# Designing an Antibody Fv Against a NIPSNAP Domain-Containing Protein

## The surface and the starting binder

The target is a NIPSNAP domain-containing protein from Deinococci. The binder covers a patch with three kinds of character. A loop, G33 to L36, offers small and nonpolar surface with exposed backbone. Beside it, strand residues H55 and F56 lead to the acidic E57. A helix running from A60 to Q71 shows alanines, the acid D61 and the base R68. M1, R95 and V96 fill in the edge.

Structures and outcomes alike are computer predictions, and no experiment has checked them.

Binder residues carry the prefix H: (heavy chain) or L: (light chain); residues without a prefix belong to the target. Numbering simply runs along each chain as shown.

Target: MVVVRDVFQLHFGKTRDALALMKEGLAIEQRMGYPLSRVMVDVAGPYYTLVNESHFESLADFEASLARMGQDGDWRAWYARFVPLVREGRREIYRVVEV

Starting binder: VH: EVQLQQSGAELVKPGASVKLSCTASGFTILNSFMHWVKQRPEQGLEWIGRILLLQSWTKYDPKFQGKATITADTSSNTAYLQLSSLTSEDTAVYYCARRGDDTYWGQGTTLTVSS VL: DIVLTQSQKFMSTSVGDRVSVTCKASQNVGKNVAWYQQKPGQSPKALIYSASSRQSGVPDRFTGSGSGTDFTLTISNVQSEDLAEYFCQQFYSTPYTFGGGTKLEIK

Folding the sequences together gives this model.
Amino acid sequence: MVVVRDVFQLHFGKTRDALALMKEGLAIEQRMGYPLSRVMVDVAGPYYTLVNESHFESLADFEASLARMGQDGDWRAWYARFVPLVREGRREIYRVVEV
Amino acid sequence: EVQLQQSGAELVKPGASVKLSCTASGFTILNSFMHWVKQRPEQGLEWIGRILLLQSWTKYDPKFQGKATITADTSSNTAYLQLSSLTSEDTAVYYCARRGDDTYWGQGTTLTVSS
Amino acid sequence: DIVLTQSQKFMSTSVGDRVSVTCKASQNVGKNVAWYQQKPGQSPKALIYSASSRQSGVPDRFTGSGSGTDFTLTISNVQSEDLAEYFCQQFYSTPYTFGGGTKLEIK
């Protein structure tokens, strides 16, 4: 299992607008048959940080999700509205291991 | 070693319900996507659905919506498939599987629905 | 739903031959295809994931190829124990559908 975190640095004052859009994004994920992402915001650290955490069976399943989202009309419309709220971002990918 | 041990064969009457089990060893079911698959000679392999217990999340093939219920239990490390309102069309072999870096299948459970 | 078509339901071969099992998807699935072997009376065994990556413990004579819509499982130097049915499955989108299977017979 892999865990994907998309870490977004929002423009100042855009958290409320970004969270409203994330609600729409979760509905798209549910329609496409993925577990709902966990949406988190900063308590400490850089102000206006938004984290989207999602789960996939493998990297190949994550790659499939990107291809499907990129071809989906609702997702493309959502993305066009989300991008202007974001100053910069990064993606972190982790493998869950048994200890 | 990764293993999936499924419950024994079931003989049930039409209209009843049954709950099939799949016990995992060598990994924790909490952090895994568990799948259920139906096999009949004439229909081949049919994907029923999957569960991610960590998120309390399931997805079904629409054909099995209302027929199948997938659950799991962390304390016993076991996934379950419940089938309701059984008919002769539910007579099949049922498999659980865990997908990840490698894929592992259970040995299968034969369900027979007969009057 | 994505339909996977295995056009050959039955194939007959001899020990030492090379055979190819095909699987065609009704739409582009990238490399999100797996191959399984099911011997008579047994559960499926995973052979190939992501179109061409071999599962741990699978002999080198099993190779997978293809992307998009056309996928092939090739068995080189066929052995008597390769008597089985072979299935493809896509993991691009739910429901994660299977091909109809190809039964390989050894003369």

In the starting design, H:F33 sits among M1, P35, H55, F56 and E57. H:R50 and H:R99 form salt bridges with E57, and H:R99 also pairs with D61. H:W57 covers G33, Y34 and P35, while L:Y92 lies along the helix at A64, A67 and R68. This design is the first reference; each mutant below is compared with the reference of the moment.

## H:R99K/H:D101Q/L:Y96L

This triple mutant is expected to be a much weaker binder, so the reference stays. In CDR-H3, H:R99 bridges E57 and D61, and H:D101 pairs with R95. L:Y96, in CDR-L3, only grazes E57. The mutant's pose is too uncertain to read new contacts. Glutamine has no charge to offer R95, which may contribute, but the three replacements cannot be separated.

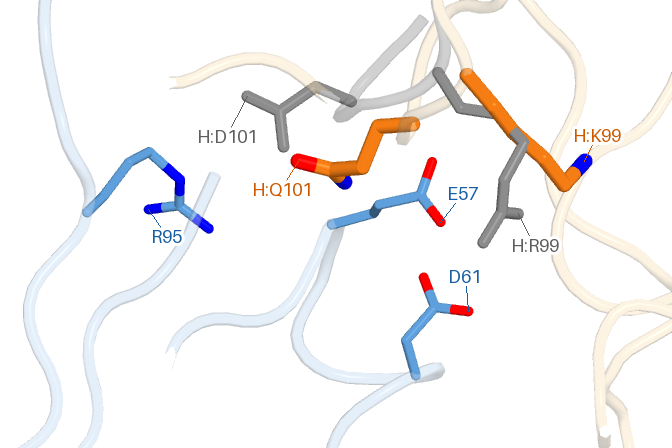
Close-up of H:R99K and H:D101Q near target E57, D61 and R95, with the old side chain gray, the new one orange and target residues blue; the mutant is laid onto the earlier pose. Here and below, any dashes link polar atoms that lie close in one sampled model; the discussion ignores those that don't recur across predictions.

## H:F33S/L:F91A/L:Y96G

Predicted affinity falls sharply, and the reference is kept. H:F33, in CDR-H1, is the aromatic center of the heavy-chain contact, touching M1, P35, H55, F56 and E57. L:F91 and L:Y96, in CDR-L3, make only light contact with D61 and E57. No trustworthy pose emerges for the mutant. All three replacements remove aromatic bulk, a plausible cause of the loss.

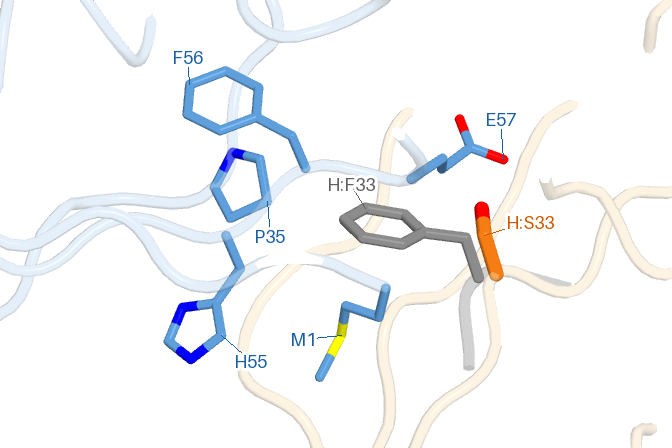
Close-up of H:F33S near target M1, P35, H55, F56 and E57, with the mutant laid onto the earlier pose.

## H:S56G/L:S93D

This pair is expected to help, and the mutant becomes the reference. H:S56, in CDR-H2, has no steady target contact before or after. L:S93, in CDR-L3, already rests against R68; as aspartate it keeps that contact and adds a salt bridge. Opposite charges meeting is the likely benefit, even though H:Q55 loses its H-bond to H55.

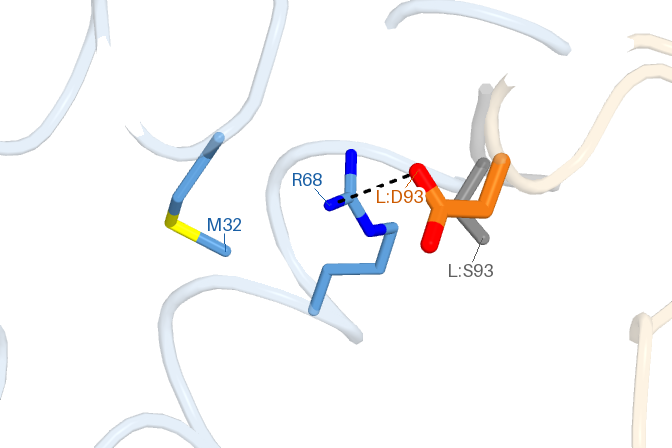
Close-up of L:S93D near target M32 and R68.

## H:L54V/L:F91I/L:D93Y

The calculation strongly disfavors this mutant, and the reference stands. In CDR-H2, H:L54 packs against H55, whereas the shorter valine only brushes it. L:F91I still grazes D61. L:D93Y stays against R68 but gives up the salt bridge, and L:N32 loses its H-bond to the A60 backbone. The missing negative charge beside R68 may matter most, though the replacements were not tested apart.

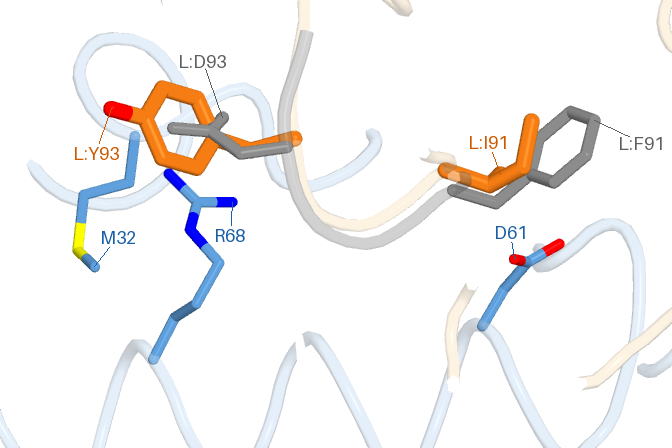
Close-up of L:D93Y and L:F91I near target M32, D61 and R68.

## H:W57Y/L:N32E/L:Y92F

This mutant is computed to be highly unfavorable and is not carried forward. H:W57, in CDR-H2, lies over G33, Y34 and P35. L:N32, in CDR-L1, H-bonds to the backbone of A60, and L:Y92, in CDR-L3, packs on A64 and R68. The new contacts cannot be read with confidence. Tyrosine is smaller than tryptophan and may cover the loop less fully, but the other two replacements could be equally to blame.

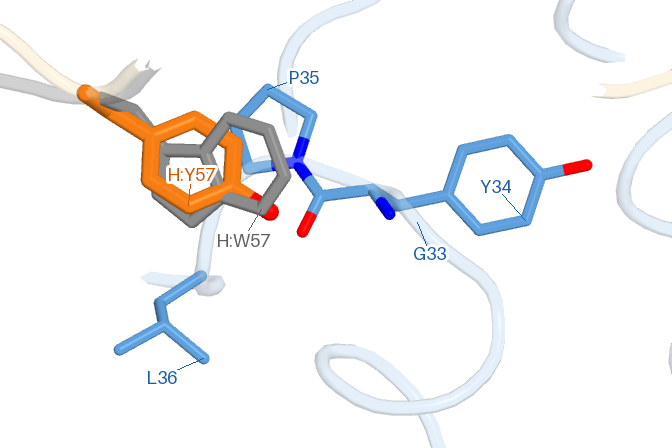
Close-up of H:W57Y near target G33, Y34, P35 and L36, with the mutant laid onto the earlier pose.

## L:K31G/L:P95L

Predicted affinity rises, and this mutant becomes the reference. L:K31, in CDR-L1, merely grazes E63, and glycine leaves no steady contact there. L:P95, in CDR-L3, touches nothing steadily as either proline or leucine. Elsewhere the changes are mixed: H:N31 now packs on V96, H:Q55 regains its H-bond to H55 and L:F91 reaches A60, while L:N32 loses its H-bond to A60. The contacts do not clearly explain the gain.

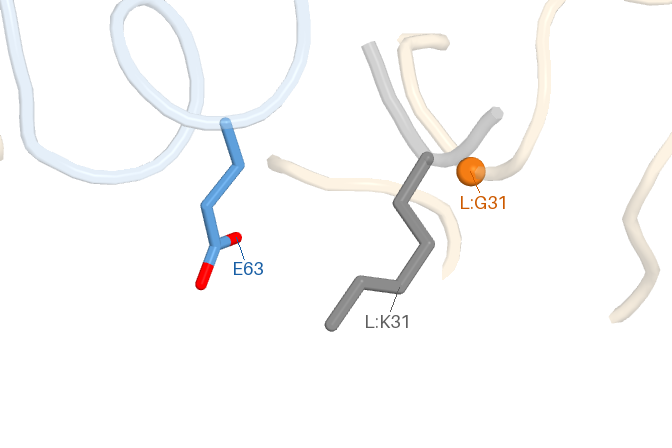
Close-up of L:K31G near target E63.

## H:N31Y/H:F33H

This double mutant is expected to hurt, so the reference remains. Both positions are in CDR-H1. H:N31Y still packs on V96, but H:F33H keeps only E57 from its former set, losing M1, P35, H55 and F56. L:Y92 gains contact with A64 and A67, evidently without making up the difference. Histidine is smaller and more polar than phenylalanine, which probably suits this partly nonpolar site less well.

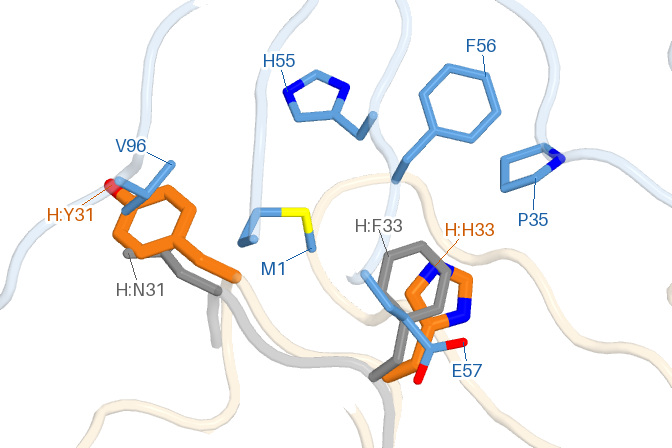
Close-up of H:F33H and H:N31Y near target M1, P35, H55, F56, E57 and V96.

## H:L53A/H:L54E/L:A51S

The calculation favors this triple mutant, which becomes the reference. H:L53, in CDR-H2, and L:A51, in CDR-L2, have no steady target contact before or after. H:L54E trades its packing on H55 for a light touch on H55 and R38. A negative charge near R38 could help. Meanwhile L:N32 regains its H-bond to the A60 backbone, and L:Y92 packs on A64 and A67 again. Which replacement earns the gain remains open.

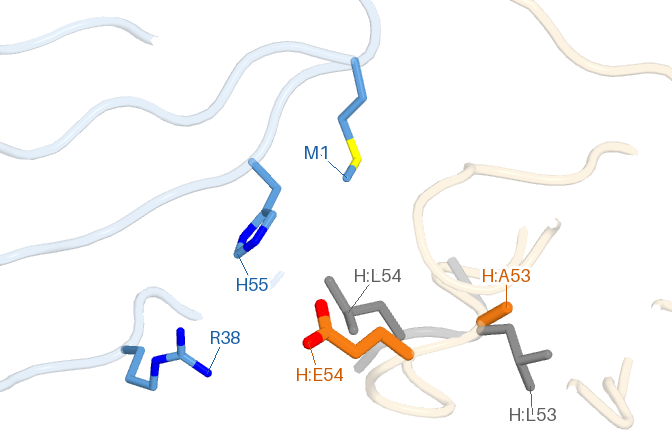
Close-up of H:L54E and H:L53A near target M1, R38 and H55.

## L:S50G/L:Y92L

This mutant is computed to be unfavorable, and the reference stays. L:S50, in CDR-L2, only brushes A60, and glycine loses even that. L:Y92 packs on A64, A67 and R68 and H-bonds to Q71; leucine keeps A64 and R68 but drops the other two. Leucine has no polar group to H-bond with Q71, a likely part of the cost.

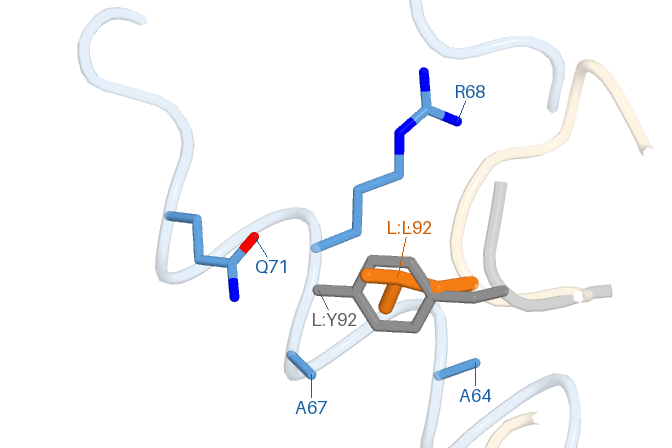
Close-up of L:Y92L near target A64, A67, R68 and Q71.

## H:F33E/H:L52F/H:E54N

Predicted affinity drops steeply, and the reference is retained. The modelled binder also settles in a different pose, so contacts cannot be matched one for one. H:F33 and H:L52 leave the P35 and H55 region; their replacements both pack on M32 and R68, and H:E54N grazes A64. H:F33E now lies near D72, where like charges should repel.

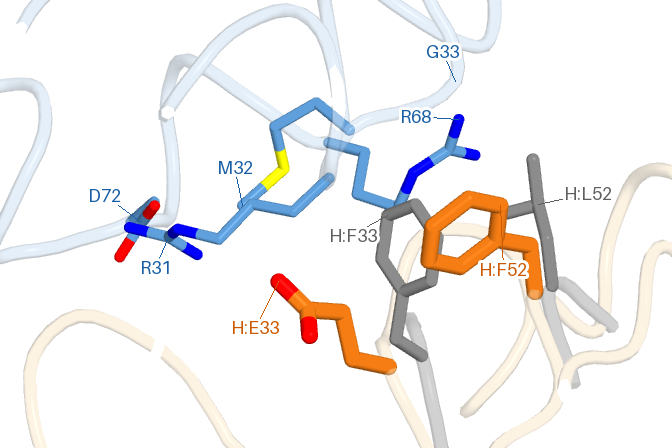
Close-up of H:F33E and H:L52F near target R31, M32, G33, R68 and D72, with the old binder laid onto the new pose.

## L:N32D/L:T94Q

This pair is expected to be a much weaker binder and is dropped. L:N32D packs on A64 instead of H-bonding to the A60 backbone. L:T94, in CDR-L3, H-bonds to the M32 backbone and packs on G33 and Y34; glutamine keeps only Y34. L:D93 also loses its salt bridge with R68, though its backbone now H-bonds there. Losing several polar contacts together plausibly accounts for the fall.

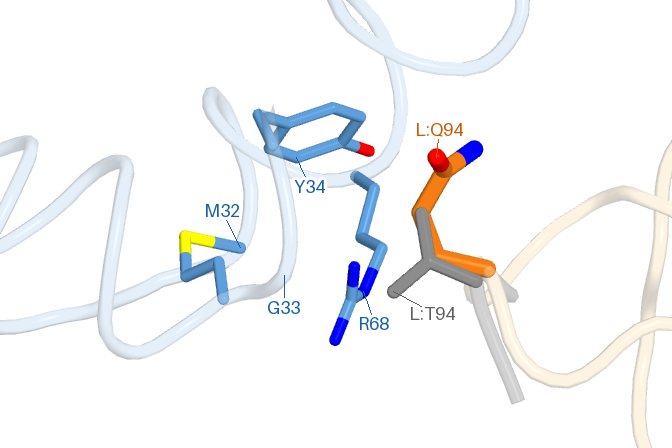
Close-up of L:T94Q near target M32, G33, Y34 and R68.

## H:T28Y/L:T94H

The calculation disfavors this mutant by a wide margin, leaving the reference in place. In CDR-H1, H:T28Y keeps its backbone H-bond to E98 and adds packing there. L:T94H keeps the H-bond to the M32 backbone and the contact with G33, but loses Y34. Farther off, H:H35 no longer packs on E57, and L:N32 loses its H-bond to A60. These shifts only partly explain so large a drop.

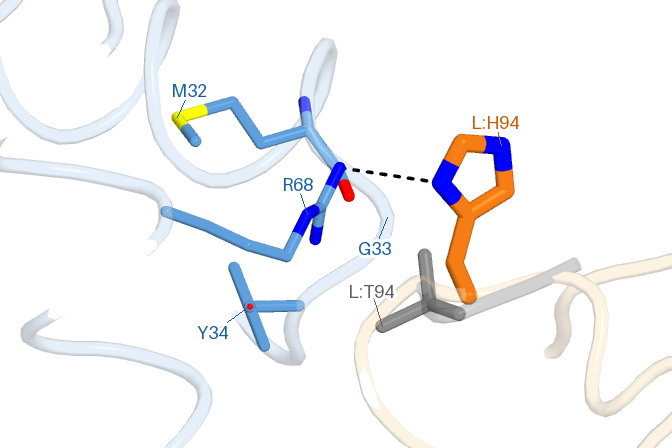
Close-up of L:T94H near target M32, G33, Y34 and R68.

## H:T28E/H:F33H/H:G100N

This triple mutant is expected to hurt badly, and the reference holds. H:T28E places a negative charge near E98, in place of the backbone H-bond. H:F33H again retains only E57. In CDR-H3, H:G100N gains an H-bond to the M1 backbone, which does not rescue the design. Repulsion at E98 is one likely cost, alongside the lost aromatic contacts.

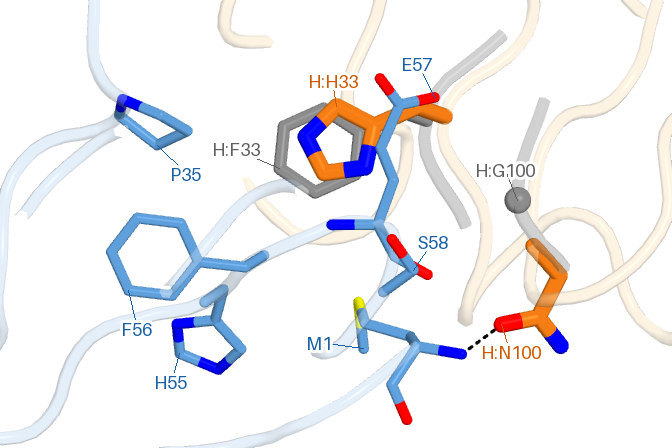
Close-up of H:F33H and H:G100N near target M1, P35, H55, F56, E57 and S58.

## H:L52Y/H:K59F/H:R99G

This mutant is computed to be strongly unfavorable and is set aside. Its pose moves to another part of the target: H:L52Y meets L66 and R91, and H:K59F meets L59. In the reference these CDR-H2 residues sit on P35 and H55, and on G33. H:R99G cannot form the salt bridges with E57 and D61, a probable reason for the original placement being lost.

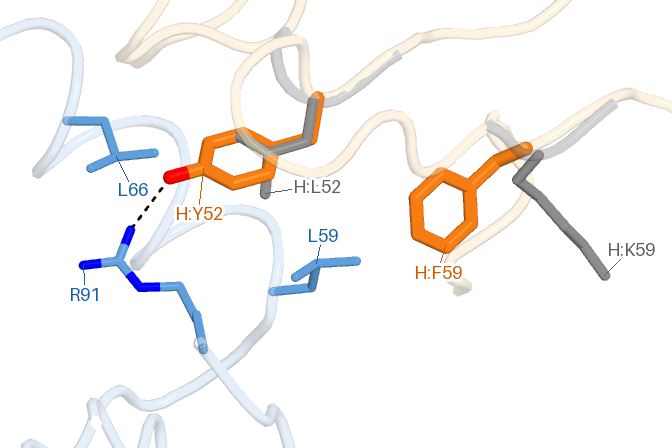
Close-up of H:L52Y and H:K59F near target L59, L66 and R91, with the old binder laid onto the new pose.

## H:Q55Y/L:S52T

Predicted affinity falls, so the reference is unchanged. H:Q55, in CDR-H2, grazes P35, L36 and H55; tyrosine gains an H-bond to R38 and packs on H55. L:S52T, in CDR-L2, has no steady contact either way. L:N32 loses its H-bond to the A60 backbone, but the contacts as a whole do not explain the result.

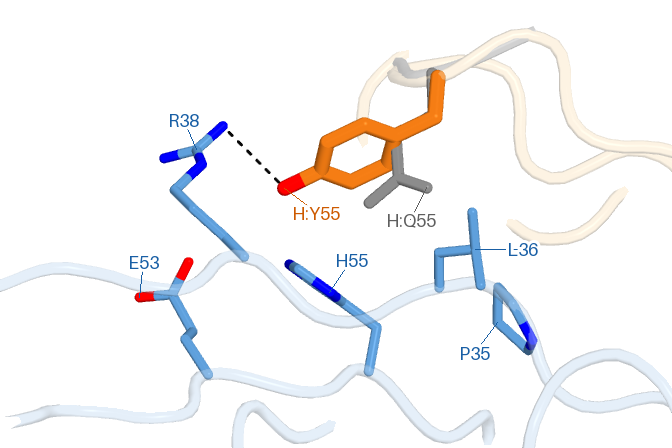
Close-up of H:Q55Y near target P35, L36, R38, E53 and H55.

## H:R50N/H:G100S

This pair is expected to be a weaker binder, and the reference survives. H:R50, in CDR-H2, joins a salt bridge to E57 with an H-bond to the G33 backbone. Asparagine makes no steady contact, and H:L52 also loses P35 and H55. H:G100S still only grazes E57. Asparagine is shorter and uncharged, so it cannot replace the salt bridge.

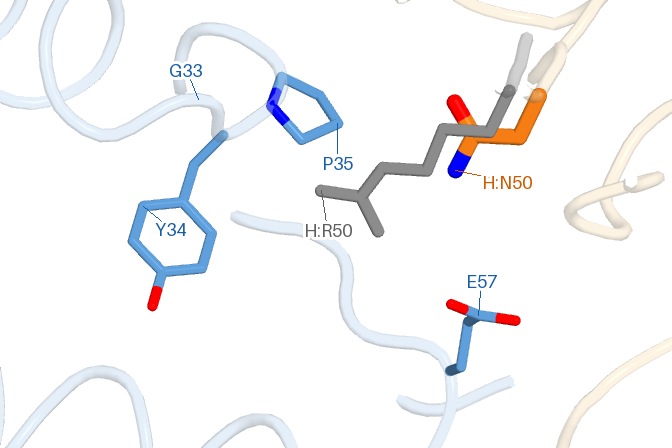
Close-up of H:R50N near target G33, Y34, P35 and E57.

## H:R99I/H:G100L/L:T94F

The calculation heavily disfavors this triple mutant, and it is not carried forward. H:R99 bridges E57 and D61, H:G100 lightly touches E57, and L:T94 H-bonds to the M32 backbone. No dependable pose shows what replaces these contacts. Isoleucine and phenylalanine cannot supply the lost charge and side-chain H-bond, a reasonable but unproven explanation.

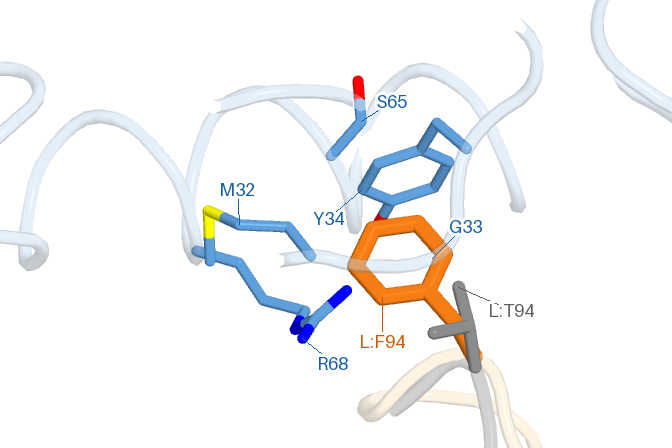
Close-up of L:T94F near target M32, G33, Y34, S65 and R68, with the mutant laid onto the earlier pose.

## The final design

The best design is the reference set by H:L53A/H:L54E/L:A51S, which also carries H:S56G, L:S93D, L:K31G and L:P95L. It is predicted to bind far better than the starting design.

Final binder: VH: EVQLQQSGAELVKPGASVKLSCTASGFTILNSFMHWVKQRPEQGLEWIGRILAEQGWTKYDPKFQGKATITADTSSNTAYLQLSSLTSEDTAVYYCARRGDDTYWGQGTTLTVSS VL: DIVLTQSQKFMSTSVGDRVSVTCKASQNVGGNVAWYQQKPGQSPKALIYSSSSRQSGVPDRFTGSGSGTDFTLTISNVQSEDLAEYFCQQFYDTLYTFGGGTKLEIK

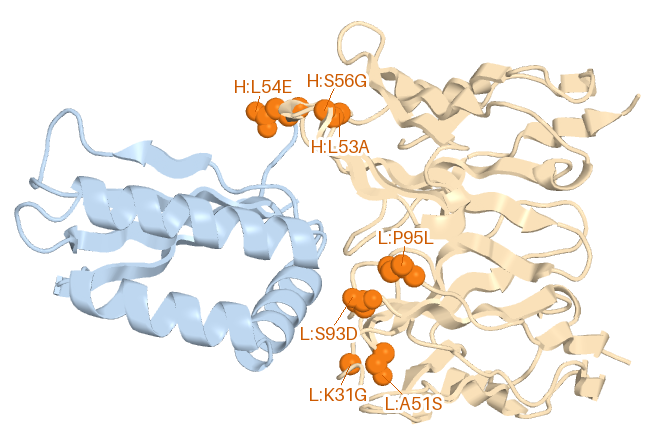
The whole final complex, with the target pale blue, the binder pale orange and the side chains that differ from the start shown as orange spheres.

## What this target wants from a binder

The predictions favor an aromatic side chain at H:33, set among M1, P35, H55 and F56; serine, histidine and glutamate all fare worse there, always alongside other replacements. They also favor arginine at H:50 and H:99, facing the acids E57 and D61. Even lysine at H:99 appears in a losing mutant, so positive charge alone may not be enough.

At H:57, tryptophan suits the G33 to P35 loop, though its one replacement came in company. On the helix, tyrosine at L:92 combines packing with an H-bond to Q71, and aspartate at L:93 answers R68. Threonine at L:94 looks well matched to M32 and its neighbors: glutamine, histidine and phenylalanine all accompany large predicted losses. The H-bond from L:N32 to A60 comes and goes, even in a favored mutant, so it seems helpful rather than decisive.

H:54 is more permissive. Glutamate there belongs to a favored mutant, while valine and asparagine appear in disfavored ones. What the predictions advise against is acid near E98 or D72, loss of charge opposite E57, D61 or R68, and trimming the aromatic residue at H:33. Because nearly every lesson comes from combined replacements, single mutants would be the natural next test.